Client: The target is a nucleotidyltransferase domain-containing protein from Paenibacillus.
Target sequence: MQNIFEVAHTLVNHVRANFPEDIALIAYYGSYAQGTAAKRSDLDFFFIPATSDGYRASLQFVLEDISFDFWPISWERAERMAAFEEPQTTIIANCEILYVRSDEDCARFLKLRETTLQMSR
The binder is a 90-residue minibinder, and its starting sequence is the first reference.
Starting binder sequence: DDSSTSIIEVVLLLFMFQSLMQALKEKGNDEGYEEVEKMYEIFQDQSEDDDDEDFSEDEIEEFAELLKEFLKKYGIDDDRFESMLEELEE

Computed backbone of the complex, before any changes:
């Protein structure tokens, strides 16, 4: 596979099979989301856990100098990031959504992005 | 070799070790949990940023065989594991 979408497919399938109620959203960010990725660019994913069990899905490793991250950002932290109360607001503003557990979770996240747009001026 | 294919194999293996550890914890098998956890930690050390020891196809294959041995040893017969193992070997 030569693109991030096959990796993303694997992550989403795993979450649907094993964490159907425990993970509200999956997204990727970084150079792939900005359209600047090279063949050996890092793979940056995050997920929003909906339960304490959702945190178990976390993965991190390096393979052939490519860093892979699939890490939790809680709803509360995402809210603080969107409000510029923590660093890395660009993760919320510029990520590409791969999976949502429900329409409600999707709407909740999109509301956070509206906050980043209002605050980024 | 395609780096995205190798990444998918590592993702699948790490997820399968996590699932196995969870299954052993649910059964109350503390010794099995610790044994699998030790191998999971070794696998992660090889996959971390270690300039001298790149993760290789042979190592992926070795850990896949070890996982199969654990599934048999602890009697884990879950269709989810079989599905993921088939995907890993392709």
């Amino acid at each position: 596979m030569q693109n991030i979408f096959e990796v993303a497919h694997t992550l989403v399938n795993h979450v649907r099979a094993n964490f159907p109620e425990d993970i509200a959203l999956i997204a990727y960010y970084g150079s792939y989301a900005q359209g600047t990725a090279a063949k050996r660019s890092d793979l940056d994913f995050f997920f929003i856990p909906a339960t304490s069990d959702g945190y178990r899905a976390s993965l991190q490793f390096v393979l052939e100098d490519i860093s892979f991250d699939f890490w939790p950002i809680s709803w509360e932290r995402a809210e603080r990031m969107a409000a510029f109360e923590e660093p890395q607001t660009t993760i919320i503003a510029n990520c590409e959504i791969l999976y949502v557990r429900s329409d409600e979770d999707c709407a909740r996240f999109l509301k956070l992005r509206e906050t980043t747009l209002q605050m980024s001026r | 070799d395609d780096s995205s294919t190798s990444i998918i194999e590592v993702v699948l293996l790490l997820f399968m070790f996590q699932s196995l550890m969870q299954a052993l914890k649910e059964k109350g098998n503390d010794e099995g949990y610790e044994e699998v956890e030790k191998m999971y930690e070794i696998f992660q050390d090889q996959s971390e940023d270690d300039d001298d020891e790149d993760f290789s196809e042979d190592e992926i294959e070795e850990f896949a065989e070890l996982l199969k041995e654990f599934l048999k040893k602890y009697g884990i017969d879950d269709d989810r594991f079989e599905s993921m193992l088939e995907e890993l070997e392709e």

Consultant: All structures and binding effects discussed here are computed by a model, not measured in a laboratory.

Client: The first variant carries V11I, in helix 1 of the binder. What does it do?

Consultant: Predicted binding is improved, so Ile11 enters the reference. Val11 packs against target Leu59, Phe61 and Phe68. Ile11 keeps all three and also reaches target Leu11. The likely reason is size: one extra carbon fills more of a greasy pocket. Binder Ser4 also gains a hydrogen bond to target Gln2.

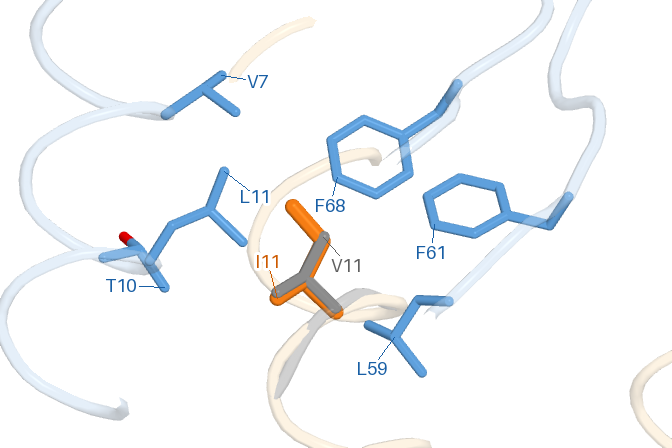
V11I in the binder, with the old side chain in gray, the new one in orange and target residues Leu11, Leu59, Phe61 and Phe68 among those in blue. Here and below, any dashes link polar atoms that lie close in one sampled model; the text follows the consensus of the predictions, so the two can differ.

Client: Next is S47V, in helix 2 of the binder.

Consultant: This mutation is computed to be favorable, and Val47 is carried forward. Both Ser47 and Val47 pack on target Phe61, but valine is nonpolar, which probably suits an aromatic neighbor better than a hydroxyl does. Nearby contacts shift in both directions: binder Ile7 gains target Gln2 and Ile66 but loses Leu63, and binder Gln18 loses its bond to the backbone of target Arg56.

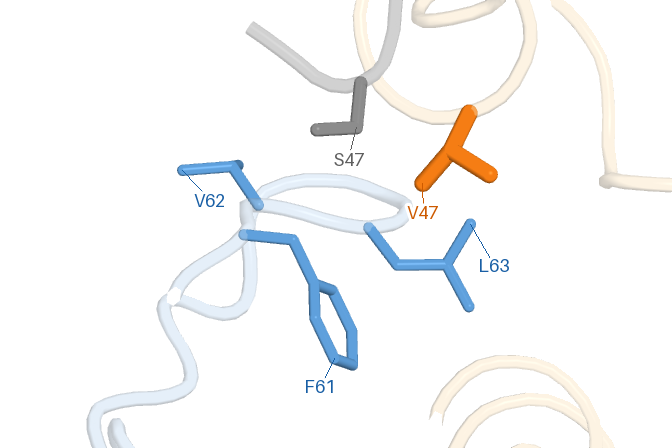
S47V in the binder, shown with target residues Phe61, Val62 and Leu63.

Client: Now four mutations together: S3T and I11A in helix 1, D54K in a loop, and E87H in helix 4.

Consultant: The variant is predicted to bind much more weakly, and the reference stays as it was. Ala11 keeps only target Phe61, where Ile11 also covers Leu59 and Phe68. Thr3 trades a hydrogen bond with target Gln2 for one with Glu64, while Ser4 loses its bonds to Gln2. Lys54 and His87 make no steady contact. The shrunken side chain at 11 is a plausible cause, but the four changes are not separated.

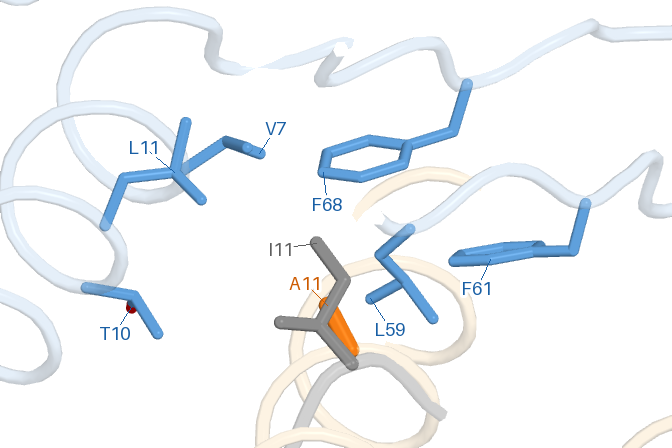
I11A in the binder, shown with target residues including Leu59, Phe61 and Phe68.

Client: What about Q22P, toward the end of helix 1?

Consultant: Predicted binding is reduced, so Gln22 stays. Gln22 packs on target Arg56, and Pro22 leaves only a faint contact there. Proline also lacks the backbone hydrogen that helices use for their internal bonding, so a strained helix may add to the loss.

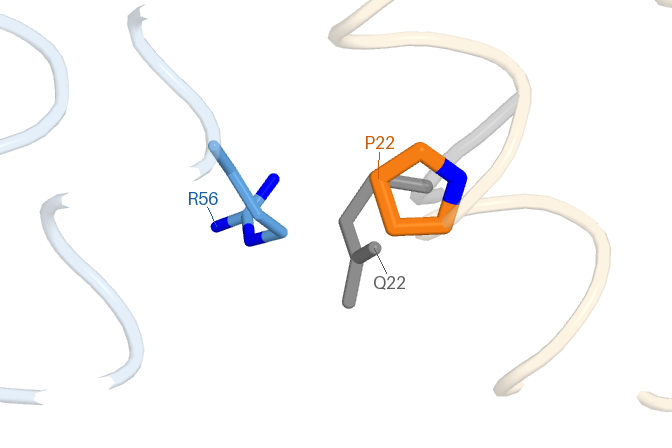
Q22P in the binder, shown with target Arg56.

Client: Position 11 again, this time I11L alone.

Consultant: It is predicted to destabilize the complex strongly, and Ile11 is kept. Leucine is as large and as greasy as isoleucine, yet Leu11 holds target Phe61 and Phe68 and loses Leu59. Binder Ser4 also loses its hydrogen bonds to target Gln2 and Asn3. Since size and polarity match, the shape of the side chain probably matters: isoleucine branches right beside the backbone, leucine one carbon further out.

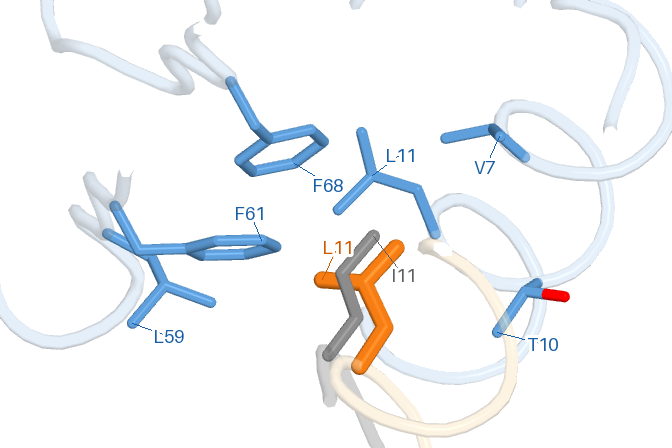
I11L in the binder, shown with target residues including Leu59, Phe61 and Phe68.

Client: Then F15P in helix 1, with V47P and E48K in helix 2.

Consultant: This variant is computed to be highly unfavorable, and none of it is kept. In the reference, Phe15 packs on target Leu11, His14 and Leu59, and Val47 on Phe61, while Glu48 sits loosely near Gln60, Phe61 and Val62. The model places the new complex too uncertainly for its contacts to be read. Two prolines within helices are a likely source of trouble, though the share of each mutation is unknown.

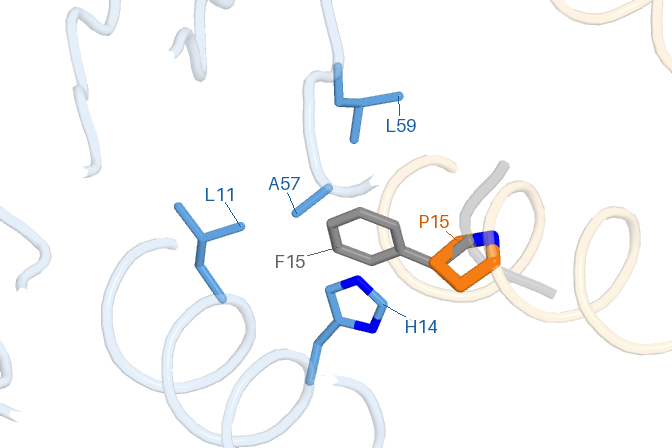
F15P in the binder, shown with target residues Leu11, His14, Ala57 and Leu59.

Client: Next, larger or greasier side chains: I8F and I11M in helix 1, with E48L in helix 2.

Consultant: Predicted binding is greatly reduced, and the reference stands. The contacts do not readily explain it. Phe8 keeps target Glu6 and adds Gln2 and Thr10, but gives up Val7. Met11 adds Val7 and Thr10 but gives up Leu59. Leu48 packs on Gln60 and Phe61. Against these gains, binder Ser4 loses its hydrogen bonds to target Gln2 and Asn3. More contact is evidently not enough here, and no single mutation can be blamed.

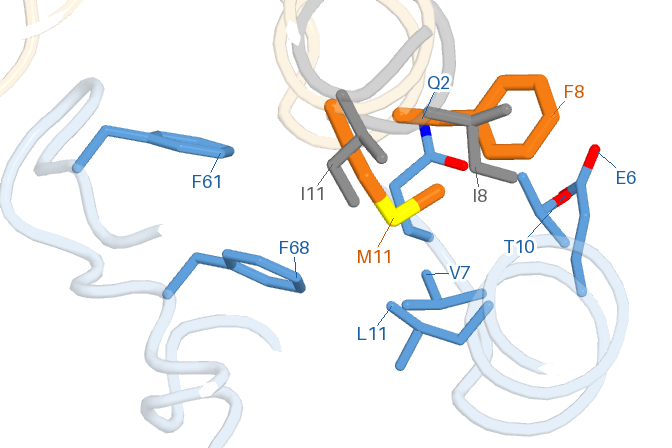
I8F and I11M in the binder, shown with target residues including Gln2, Glu6, Val7, Thr10, Phe61 and Phe68.

Client: Three changes in helix 1: S3K, S4T and Q22H.

Consultant: The variant is predicted to bind more tightly, and all three mutations join the reference. Ser3 has a hydrogen bond to target Gln2. Lys3 bonds to Gln2 through its backbone, packs on Glu64 and Ile66, and forms a salt bridge with Glu64. Thr4 gives up its side-chain bond to Gln2, keeps the one to the backbone of Asn3, and packs on Glu6. His22 still packs on Arg56, as Gln22 does. The new pairing of opposite charges may help most, but the mutations are not tested apart.

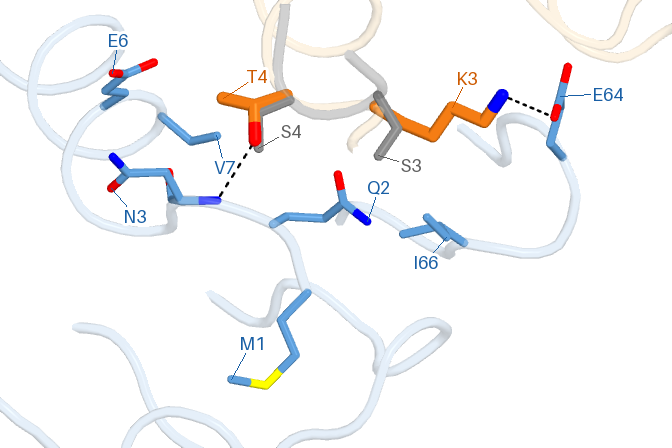
S3K and S4T in the binder, shown with target residues including Gln2, Asn3, Glu6, Glu64 and Ile66.

Client: Now S19L in helix 1, Q44R in helix 2, D52S in a loop and F70M in helix 3.

Consultant: Together they are computed to be favorable, and all four are carried forward. Ser19 only grazes target His14, whereas Leu19 packs on His14 and Asn18. Gln44 has no steady contact, whereas Arg44 hydrogen-bonds to the backbone of Gln60. Asp52 loses a faint contact with Glu64 on becoming serine, and position 70 touches nothing before or after. The new contacts at 19 and 44 plausibly drive the gain, without proof of which matters more.

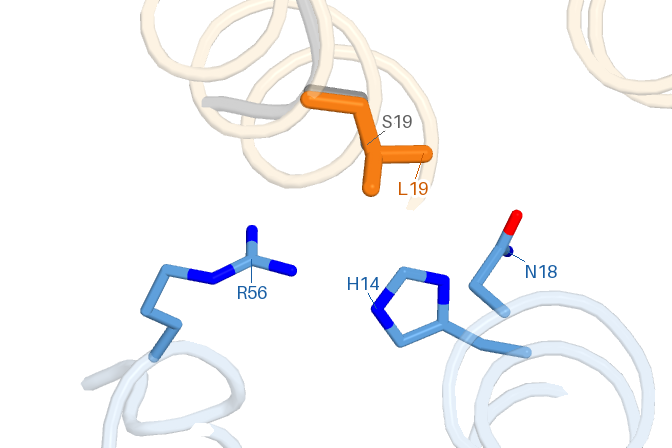
S19L in the binder, shown with target residues His14, Asn18 and Arg56.

Client: And D51T, in the loop after helix 2?

Consultant: Predicted binding is essentially unchanged, and Asp51 stays. Neither side chain has a steady contact with the target, so losing the negative charge probably has little to act on.

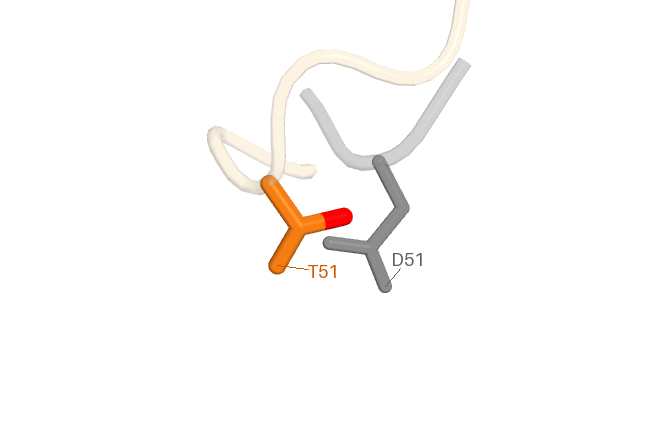
D51T in the binder, with no target residue close enough to be drawn.

Client: Next come I11A in helix 1, Y40F and V47I in helix 2, and E87G in helix 4.

Consultant: This variant is predicted to bind far more weakly, so the reference keeps its residues. There Ile11 packs on target Leu59, Phe61 and Phe68, and Val47 on Leu63, while Tyr40 and Glu87 have only marginal contacts. The model gives no dependable placement for the new complex, so its contacts explain nothing. Cutting Ile11 back to alanine is a reasonable suspect, again in mixed company.

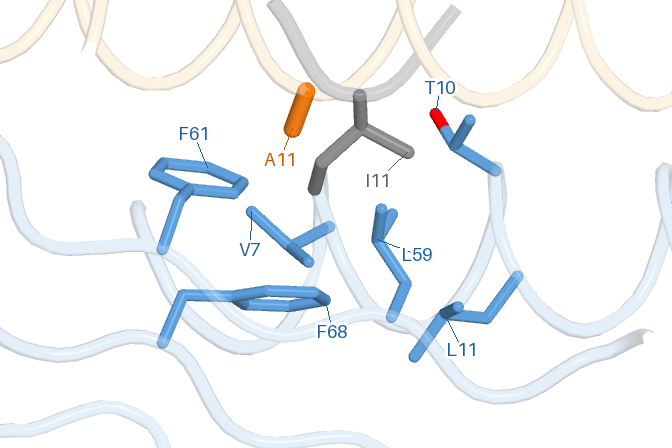
I11A in the binder, shown with target residues including Leu59, Phe61 and Phe68.

Client: What of D1E at the start of the chain, with R44N, V47F and E48F in helix 2?

Consultant: Predicted binding is reduced, and the four are dropped. Phe47 packs on target Phe61 and Leu63, and Phe48 on Gln60, Phe61 and Val62, so aromatic contact grows. But Asn44 lacks Arg44's hydrogen bond to the backbone of Gln60, and Phe48 cannot replace Glu48's bond to the backbone of Val62. Binder Phe55 also loses its contacts with Leu63 and Glu64. Residue 1 stays marginal. The lost polar bonds may outweigh the added greasy surface.

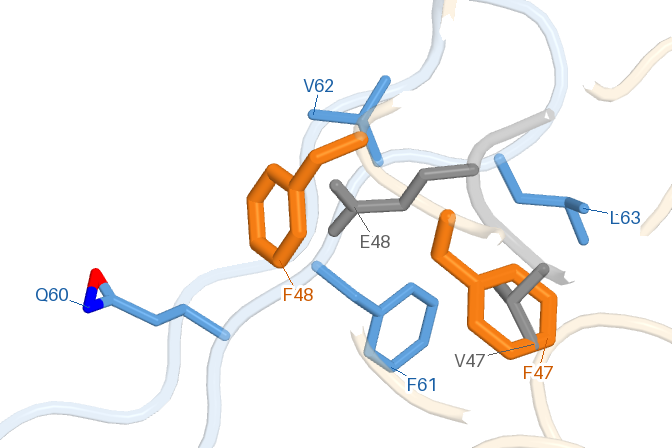
V47F and E48F in the binder, shown with target residues Gln60, Phe61, Val62 and Leu63.

Client: F15R alone, in the middle of helix 1?

Consultant: It is computed to be strongly unfavorable, and Phe15 remains. Phe15 packs on target Leu11, His14 and Leu59. Arg15 loses Leu11, though it gains Ala57 and a hydrogen bond to that residue's backbone. A charged side chain is probably a poor substitute for an aromatic ring in this largely greasy spot. Further off, the Lys3 salt bridge with Glu64 and Glu48's bond to Val62 disappear too.

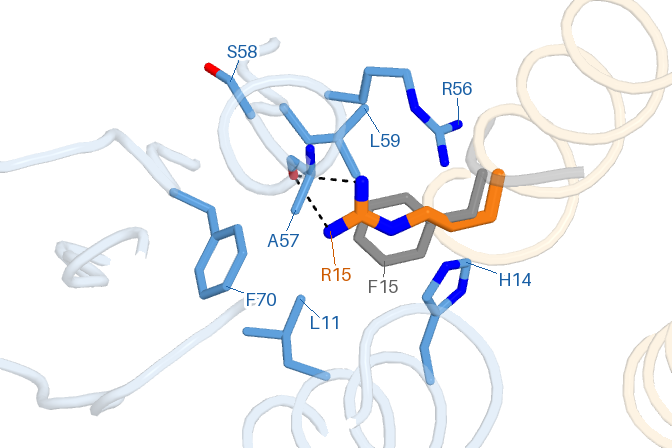
F15R in the binder, shown with target residues including Leu11, His14, Ala57 and Leu59.

Client: Then D1A, T4H, F15Y and L19I, all at or near helix 1.

Consultant: The variant is predicted to destabilize the complex, and the reference is retained. Tyr15 keeps all of Phe15's contacts and adds a hydrogen bond to the backbone of target Ala57. His4 packs on Asn3, Tyr32 and Leu43 and bonds to Tyr32, but gives up Thr4's bond to the backbone of Asn3 and its contact with Glu6. Ile19 loses Asn18, and Ala1 touches nothing. Binder Gln18 also loses its bond to the backbone of Ser58. These contacts do not single out a cause.

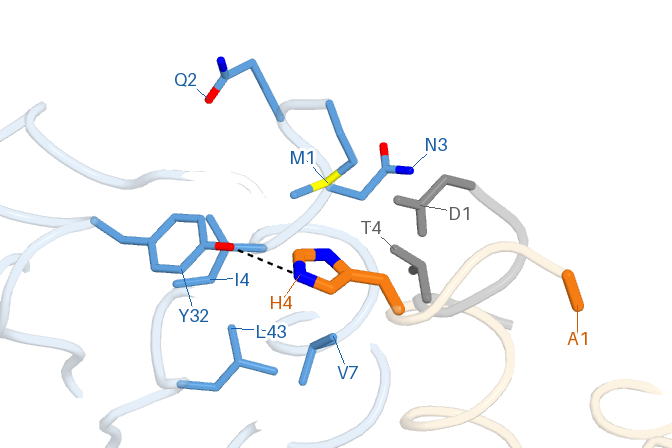
D1A and T4H in the binder, shown with target residues including Gln2, Asn3, Tyr32 and Leu43.

Client: Now D1M, V10T in helix 1, and the loop changes D51S and F55L.

Consultant: Predicted binding is about the same, and the reference is not replaced. Thr10 still packs on target Phe61, as Val10 does. Leu55 loses Phe55's packing on Leu63 and its backbone hydrogen bond to Glu64, which suggests that those contacts contribute little or that another change offsets them. Met1 and Ser51 have no steady contact.

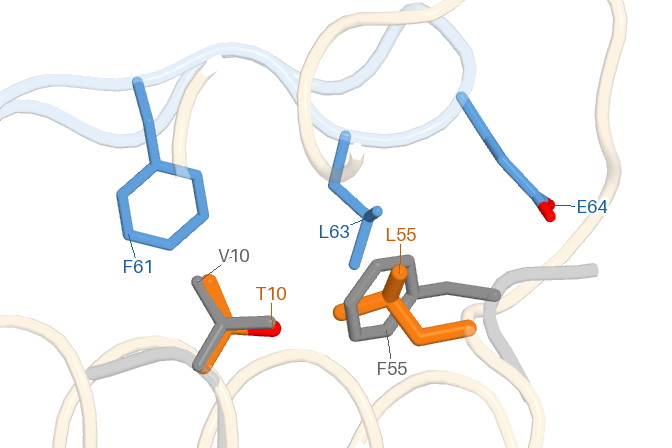
V10T and F55L in the binder, shown with target residues Phe61, Leu63 and Glu64.

Client: And I7L, near the start of helix 1?

Consultant: Predicted binding is unchanged, and Ile7 stays. Ile7 packs on target Leu43, while Leu7 touches Gln2, Leu43, Phe61 and Leu63. The wider contact brings no predicted gain. Both side chains are greasy and equal in size, which may be all this position asks for.

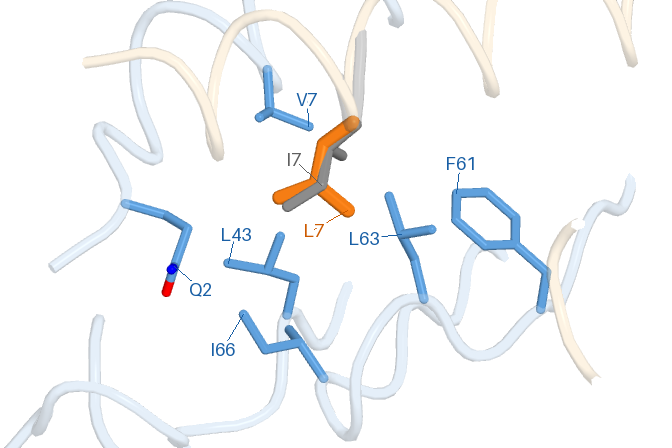
I7L in the binder, shown with target residues including Gln2, Leu43, Phe61 and Leu63.

Client: Which design is the best overall?

Consultant: It is the reference as it now stands, carrying S3K, S4T, V11I, S19L, Q22H, Q44R, S47V, D52S and F70M. It is predicted to bind much more tightly than the starting design.
Final binder sequence: DDKTTSIIEVILLLFMFQLLMHALKEKGNDEGYEEVEKMYEIFRDQVEDDDSEDFSEDEIEEFAELLKEMLKKYGIDDDRFESMLEELEE

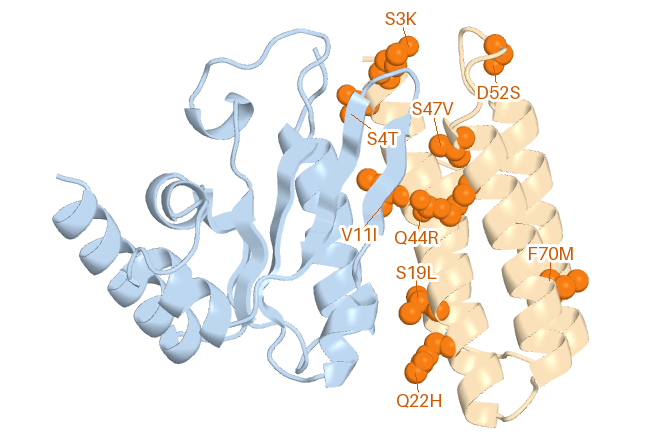
The whole final complex, with the target in pale blue, the binder in pale orange and the side chains that differ from the start as orange spheres.

Client: What, then, does this target want from a binder?

Consultant: The predictions favor a greasy helix 1 laid against target Leu11, Leu43, Leu59, Phe61 and Phe68. Position 11 is the most exacting: isoleucine beats valine, leucine alone is much worse, and the variants with alanine or methionine there also fail, though in company. Position 15 favors phenylalanine. Arginine is clearly unfavorable, while tyrosine and proline appear only in weaker combinations. Position 7 accepts isoleucine or leucine. Leu12 and Leu14 also pack on the target, but no replacement is tested.

Around that core, polar partners seem useful. Lys3 faces target Glu64, and Arg44 and Glu48 bond to the backbone of the strand residues Gln60 and Val62. Their individual worth is not isolated. Val47 is favored over serine, while the bulkier phenylalanine appears only in a weaker combination. Leu19 arrives with a favorable group, and position 22 tolerates glutamine or histidine but not proline.

What to avoid is proline within helix 1, charge at position 15, and any change at 11 that gives up target Leu59. Extra contacts alone are a poor guide, since several variants gain them without any predicted benefit. Position 51, which does not touch the target, offers little to win.